# Side-chain swaps in a nanobody against a cytochrome b5 domain protein

The target was a cytochrome b5 heme-binding domain-containing protein from Deuterostomia, possibly represented by a single domain.

Target sequence: QKVSQAWWWAPVVPATWEAEENLLTYTGREDQPIYLAVKGVVFDVTSGKEFYGRGAPYNALTGKDSTRGVAKMSLDPADLTHDTTGLTAKELEALEDIFTKVYKAKYPIVGYTARRILNEDGSPNLDFKPEDQPHFDIKDEF

Starting nanobody (VHH) sequence: QVQLQESGGGLVQAGGSLRLSCAASGNPFVYWGMGWYRQAPGKEREFVAAIINRGSTQYADSVKGRFTISRDNAKNTVYLQMNSLKPEDTAVYYCASILVAYWGQGTQVTVSS

The two are predicted to dock like this:
Amino acid sequence: QKVSQAWWWAPVVPATWEAEENLLTYTGREDQPIYLAVKGVVFDVTSGKEFYGRGAPYNALTGKDSTRGVAKMSLDPADLTHDTTGLTAKELEALEDIFTKVYKAKYPIVGYTARRILNEDGSPNLDFKPEDQPHFDIKDEF
Amino acid sequence: QVQLQESGGGLVQAGGSLRLSCAASGNPFVYWGMGWYRQAPGKEREFVAAIINRGSTQYADSVKGRFTISRDNAKNTVYLQMNSLKPEDTAVYYCASILVAYWGQGTQVTVSS
Repeated sequence: QKVSQAWWWAPVVPATWEAEENLLTYTGREDQPIYLAVKGVVFDVTSGKEFYGRGAPYNALTGKDSTRGVAKMSLDPADLTHDTTGLTAKELEALEDIFTKVYKAKYPIVGYTARRILNEDGSPNLDFKPEDQPHFDIKDEF
Repeated sequence: QVQLQESGGGLVQAGGSLRLSCAASGNPFVYWGMGWYRQAPGKEREFVAAIINRGSTQYADSVKGRFTISRDNAKNTVYLQMNSLKPEDTAVYYCASILVAYWGQGTQVTVSS
């Protein structure tokens, strides 16, 4: 049973590294995709390039896990991080609203950060729960 | 439901001023990142100005020093004060909720020589 649980994460680990490597790369340069992460979930925000692309107001959120900045609606460099330490209940509630009603609603998930799905030693994070996007489950419908 | 209502466009002589307004309604976070974009005929829509929840502002280079974005939190309204207008500022100006990626209907600004 423990061995079979270890096998379920095997295809996820390479996708995680690819998604996180692509996250660091895709900040809207040239015609590249645009990625950002919120709550450890990597979103393809390329369709929002007028807002997230090179020279756009929210470009600073791209290329990294910007959970804190989203929760605080802040582009201060100190807030461009995954770290939610010290966020108020109101800020955490706003983060959840924005995550659900903006990012999950408008942008396809392309992967997860290592912090979300793995422990530091590379073993599966047993608390990991994938996000559901029913309206994007059939990506090649067209 | 998100709603953005723009107003204040019109015809103005070069060197003149206009003030655009955009009232936002819907979820509170709609207002937390607001901005203005513009589109001249035959051109792509371009960024003009943005204001973020903490009050920091961003401007396109072409409008710095002439345009000022501001907000009135009590009215959930953002403003674009446009001074020293030039004919090349002629465009449809769109209010946007930047976070939500939602556009207003646009208001025409025409700057005559």

The target's site combined nonpolar and aromatic residues, including Phe51, Pro57, Tyr58, Met73 and Ile98, with charged ones such as Glu50, Asp97 and Lys106. The starting binder engaged it through its framework and all three complementarity-determining regions (CDRs). Numbering is sequential along each chain and follows no antibody scheme. All structures and binding effects described here were computed, not measured.

## I98L and A101E

The binder with I98L and A101E in CDR3 was predicted to outbind the starting design and became the current lead. Its Leu98 kept isoleucine's contacts with target Phe51, Pro57 and Tyr58. Its Glu101 still touched target Phe51 but added a salt bridge to Lys106 and a hydrogen bond to Tyr107. These bonds may have outweighed binder Phe29's lost contacts with target Ile98 and Val102, although neither swap was tested alone.

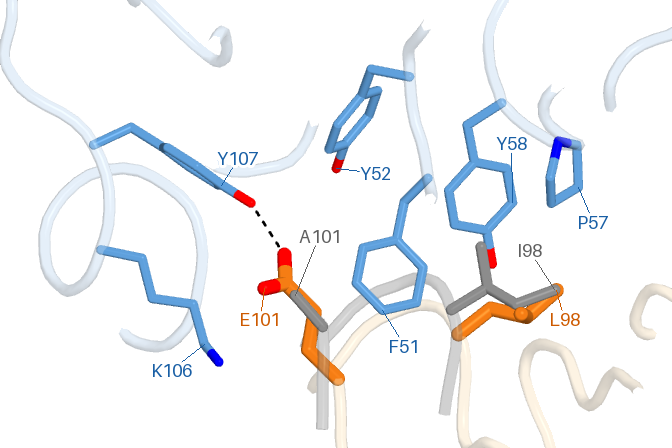
I98L and A101E, with old side chains gray, new ones orange, and target Phe51, Pro57, Tyr58, Lys106 and Tyr107 blue. In every panel, a dashed line is a polar contact in that particular model; the text goes by what most predictions agree on, which may be fewer bonds.

## L98Y and L99F

Introduced into the current lead, L98Y and L99F produced a large loss in predicted binding. The binder's Leu98 had rested against target Phe51, Pro57 and Tyr58, and its Leu99 against target Tyr58, Ile98 and Val102. The variant could not be placed reliably, so crowding by the two rings remained conjecture.

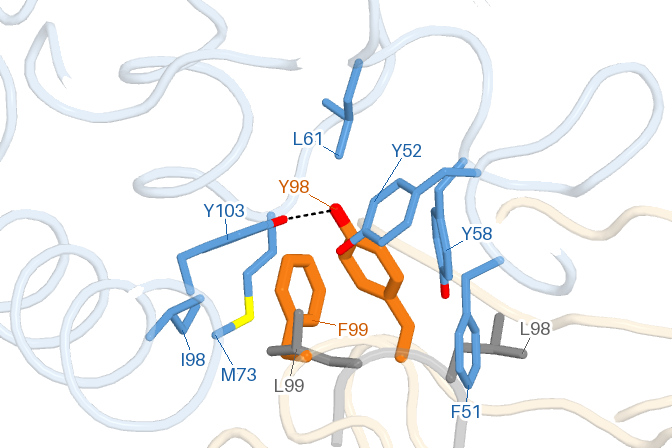
L98Y and L99F with target Phe51, Tyr58, Met73 and Ile98.

## R54K and L98I

Binding was modelled for R54K and L98I, which together hurt it. In CDR2, lysine kept arginine's salt bridge to target Asp76, touched Ser74 and no longer lay near the like-charged Lys72. Binder Ile98 met the same partners as leucine had, so the contacts did not explain the loss.

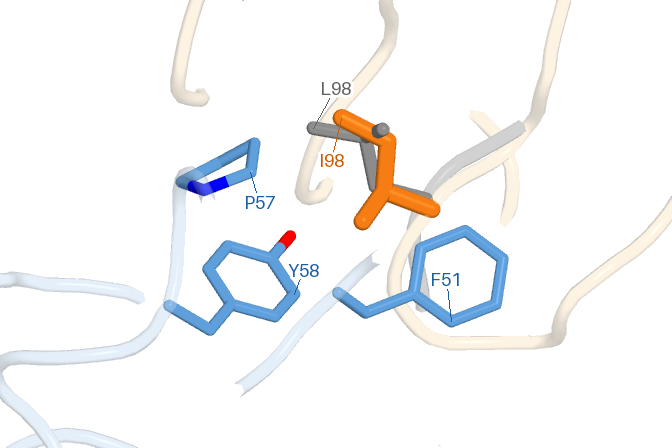
L98I with target Phe51, Pro57 and Tyr58.

## F29Y and E101S

The binder with F29Y and E101S roughly matched the current lead in predicted binding and was not kept. In CDR1, Tyr29 added a hydrogen bond to target Asp97 and contacts with Ala94 and Ile98. Binder Ser101 retained the hydrogen bond to target Tyr107 but lost the salt bridge, so gain and loss may have cancelled.

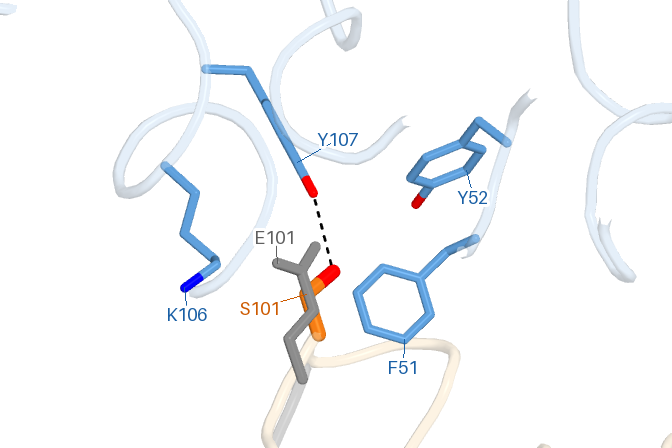
E101S with target Phe51, Lys106 and Tyr107.

## F29Y and E101I

In the current lead, F29Y and E101I produced a steep fall in predicted binding. Binder Ile101 touched target Phe51 and Tyr107, but its nonpolar side chain could form neither of glutamate's bonds. Binder Tyr29 lay against target Asp97 and Lys101, this time without a hydrogen bond. The missing polar interactions plausibly separated this variant from the preceding one.

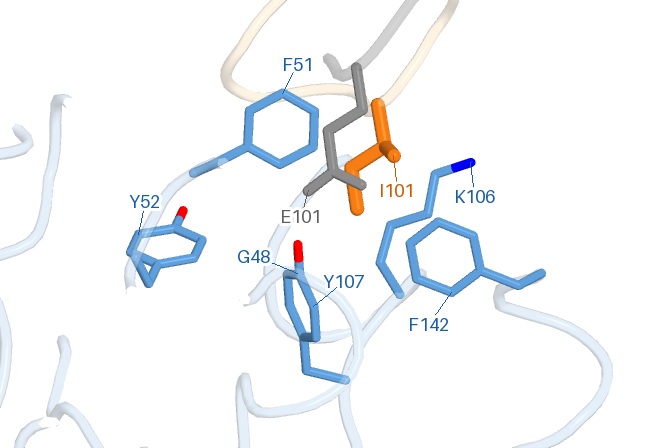
E101I with target Phe51, Tyr52, Lys106 and Tyr107.

## G33L and L99V

Binding was computed for G33L and L99V, which hurt it severely. Gly33 in CDR1 had only grazed target Tyr58 and perhaps had no room for a side chain, while valine shortened the binder's reach at position 99. No dependable complex emerged to test either idea.

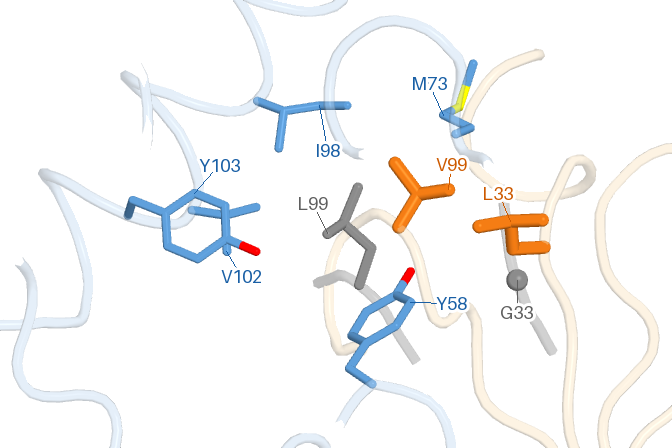
G33L and L99V with target Tyr58, Met73, Ile98 and Val102.

## L98S and L99T

The binder with L98S and L99T was predicted to underperform the current lead by a wide margin. Its placement was uncertain, but small hydroxyl-bearing side chains would probably cover the nonpolar surface around target Phe51, Tyr58 and Ile98 less well than the two leucines had.

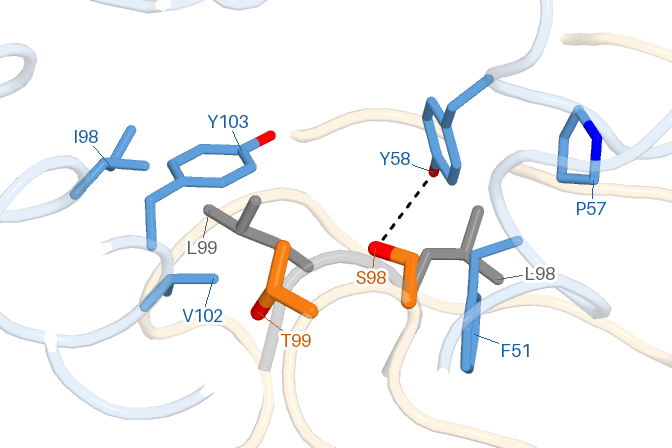
L98S and L99T with target Phe51, Pro57, Tyr58 and Ile98.

## L99Y and E101D

Introduced together, L99Y and E101D produced a large loss in expected binding. Tyrosine added bulk at a nonpolar contact, and aspartate shortened the acidic side chain that had reached target Lys106 and Tyr107. Without a trustworthy structure, neither swap could be singled out.

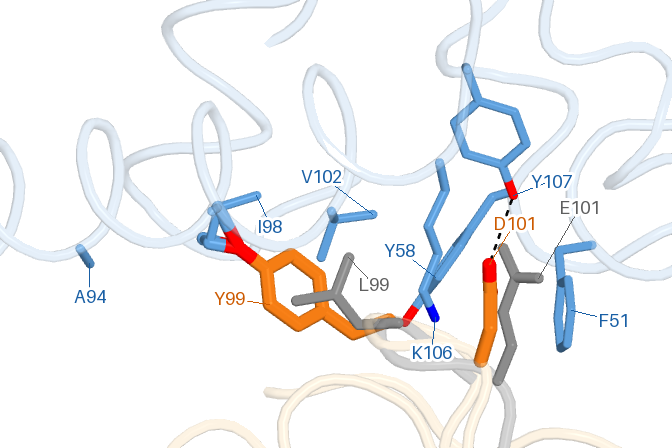
L99Y and E101D with target Tyr58, Ile98, Lys106 and Tyr107.

## R54P and E101G

Binding was modelled for R54P and E101G, which neither helped nor hurt appreciably and were not retained. The salt bridges to target Asp76 and Lys106 disappeared, as did binder Gln58's hydrogen bond to target Pro57. In possible compensation, the backbones of binder Gly101 and Gly33 hydrogen-bonded to target Lys106 and Tyr58 respectively, and binder Phe29 regained target Ile98 and Val102.

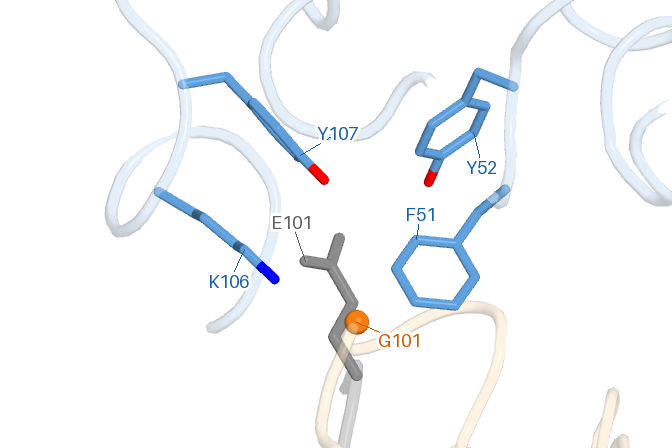
E101G with target Phe51, Lys106 and Tyr107.

## G33R and R54V

The binder with G33R and R54V fell far short of the current lead in predicted binding. Arginine put a long, charged side chain where glycine had skimmed target Tyr58, and valine could not form a salt bridge with target Asp76. Either might have mattered, but the bound arrangement was unresolved.

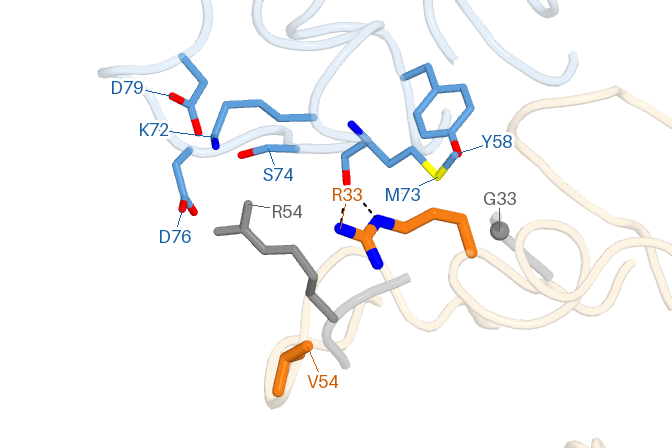
G33R and R54V with target Tyr58, Lys72, Asp76 and Asp79.

## Q58E and S97G

Added to the current lead, Q58E and S97G produced a large predicted loss in binding. Gln58 in CDR2 had lain against target Pro57 and hydrogen-bonded to its backbone, whereas glutamate, lacking the amide donor, made no lasting contact. Binder position 97 remained only marginally in touch with target Phe51, though glycine may have loosened CDR3.

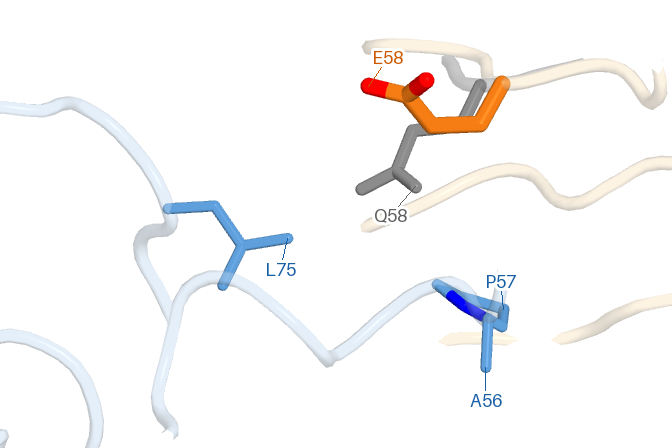
Q58E with target Ala56, Pro57 and Leu75.

## I52Y and R54I

Binding was computed for I52Y and R54I in CDR2, which hurt it. Binder Tyr52 kept the contact with target Tyr58, reached Leu75 and hydrogen-bonded to the Pro57 backbone, while binder Glu44 gained a salt bridge to target Lys49. These gains apparently did not offset the separation of binder positions 54 and 58 from target Asp76 and Pro57.

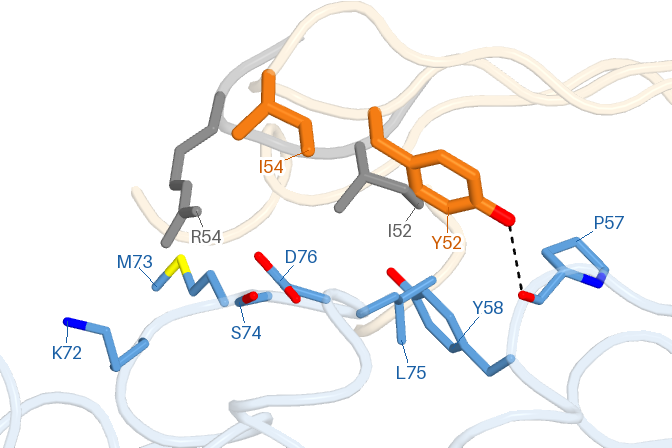
I52Y and R54I with target Pro57, Tyr58, Leu75 and Asp76.

## F29Y and W32K

The binder with F29Y and W32K was predicted to outbind the current lead and replaced it. Where phenylalanine had touched only target Asp97, tyrosine also met Met73 and Ala94 and hydrogen-bonded to Asp97, a natural partner for its hydroxyl. Binder Lys32 preserved tryptophan's contact with target Met73. Elsewhere, binder Leu99 reached target Met73 and binder Glu101 hydrogen-bonded to target Tyr52, so the benefit may have extended beyond CDR1.

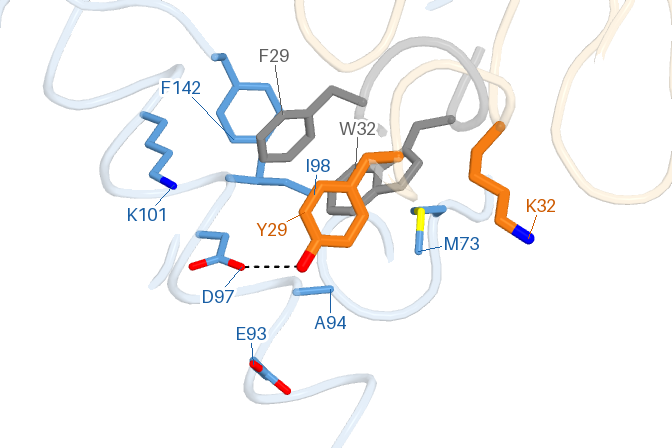
F29Y and W32K with target Met73, Ala94 and Asp97.

## G33L and L98V

Introduced into the new lead, G33L and L98V produced a large loss in modelled binding. No reliable complex was obtained. Bulk at binder position 33 may again have crowded target Tyr58, and the smaller valine may have covered target Phe51 and Pro57 less fully than leucine.

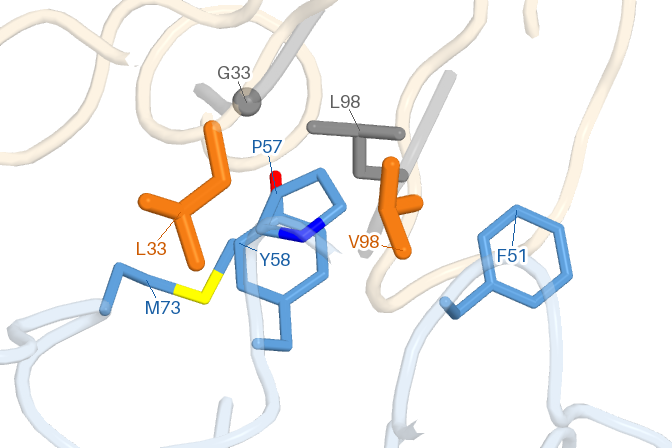
G33L and L98V with target Phe51, Pro57, Tyr58 and Met73.

## K32I and L99Y

Predicted binding was evaluated for K32I and L99Y, which left it about level and were not adopted. Binder Ile32 still met target Met73. Binder Tyr99 kept target Met73 and Ile98 but exchanged Tyr58 for Val70, hydrogen-bonding to its backbone, while binder Arg54 lost its salt bridge to target Asp76. A ring could therefore fit at position 99 in this setting.

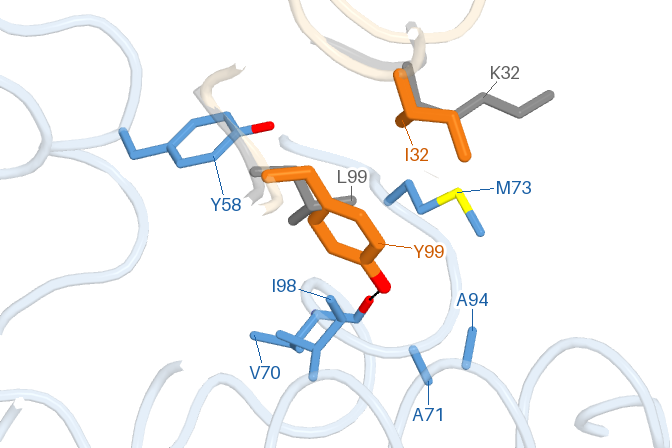
K32I and L99Y with target Tyr58, Val70, Met73 and Ile98.

## L99I and V100I

The binder with L99I and V100I was predicted to outbind the current lead, and both swaps were kept. Binder Ile99 retained leucine's contacts with target Tyr58, Met73 and Ile98. Binder Ile100 only brushed target Val102, whereas valine had made a backbone hydrogen bond to target Lys106. The contacts did not account for the gain, though a closer nonpolar fit was possible.

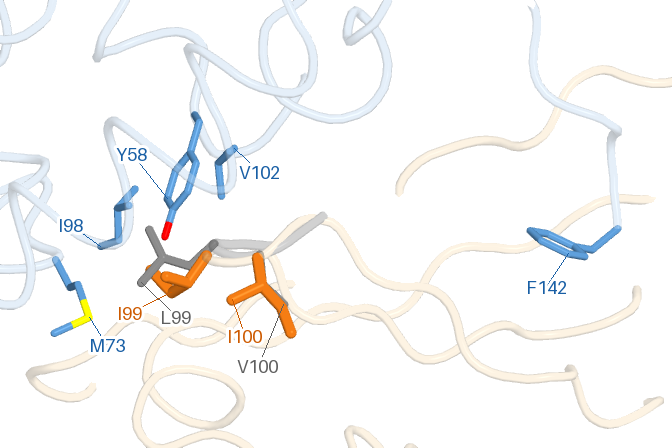
L99I and V100I with target Tyr58, Met73, Ile98 and Val102.

## The resulting design and the target's preferences

The best design carried F29Y, W32K, I98L, L99I, V100I and A101E. It was predicted to bind far better than the starting nanobody, with a confidently modelled interface.

Final sequence: QVQLQESGGGLVQAGGSLRLSCAASGNPYVYKGMGWYRQAPGKEREFVAAIINRGSTQYADSVKGRFTISRDNAKNTVYLQMNSLKPEDTAVYYCASLIIEYWGQGTQVTVSS

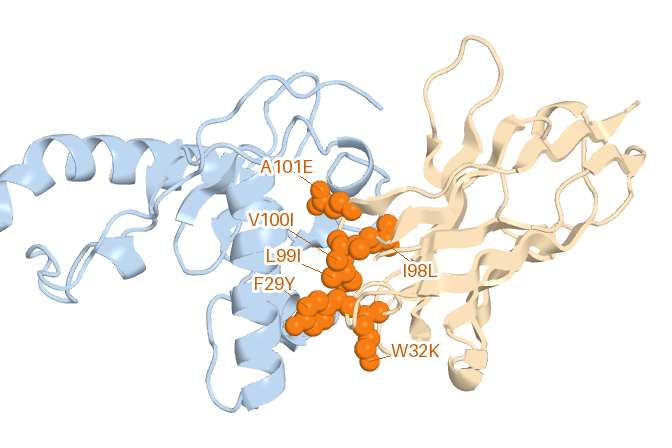
The final complex, with the target pale blue, the binder pale orange and side chains that differ from the start as orange spheres.

The predictions favored a nonpolar CDR3 core, with binder Leu98 against target Phe51, Pro57 and Tyr58, and binder Ile99 against target Tyr58, Met73 and Ile98. Around it they favored matched polar groups: binder Tyr29 for target Asp97, Gln58 for the target's Pro57 backbone, Arg54 for target Asp76 and Asp79, and Glu101 for target Tyr52, Lys106 and Tyr107. The salt bridges at binder positions 54 and 101 appeared replaceable when other contacts formed, and position 32 reached target Met73 with varied side chains. Framework Tyr37, Arg45 and Trp103 engaged target Glu50 but were never varied.

The predictions disfavored variants with bulk in place of binder Gly33, paired aromatic or paired small polar residues at 98 and 99, isoleucine at 101, or glutamate at 58. Because swaps always came in pairs, each of these positional preferences remained an inference.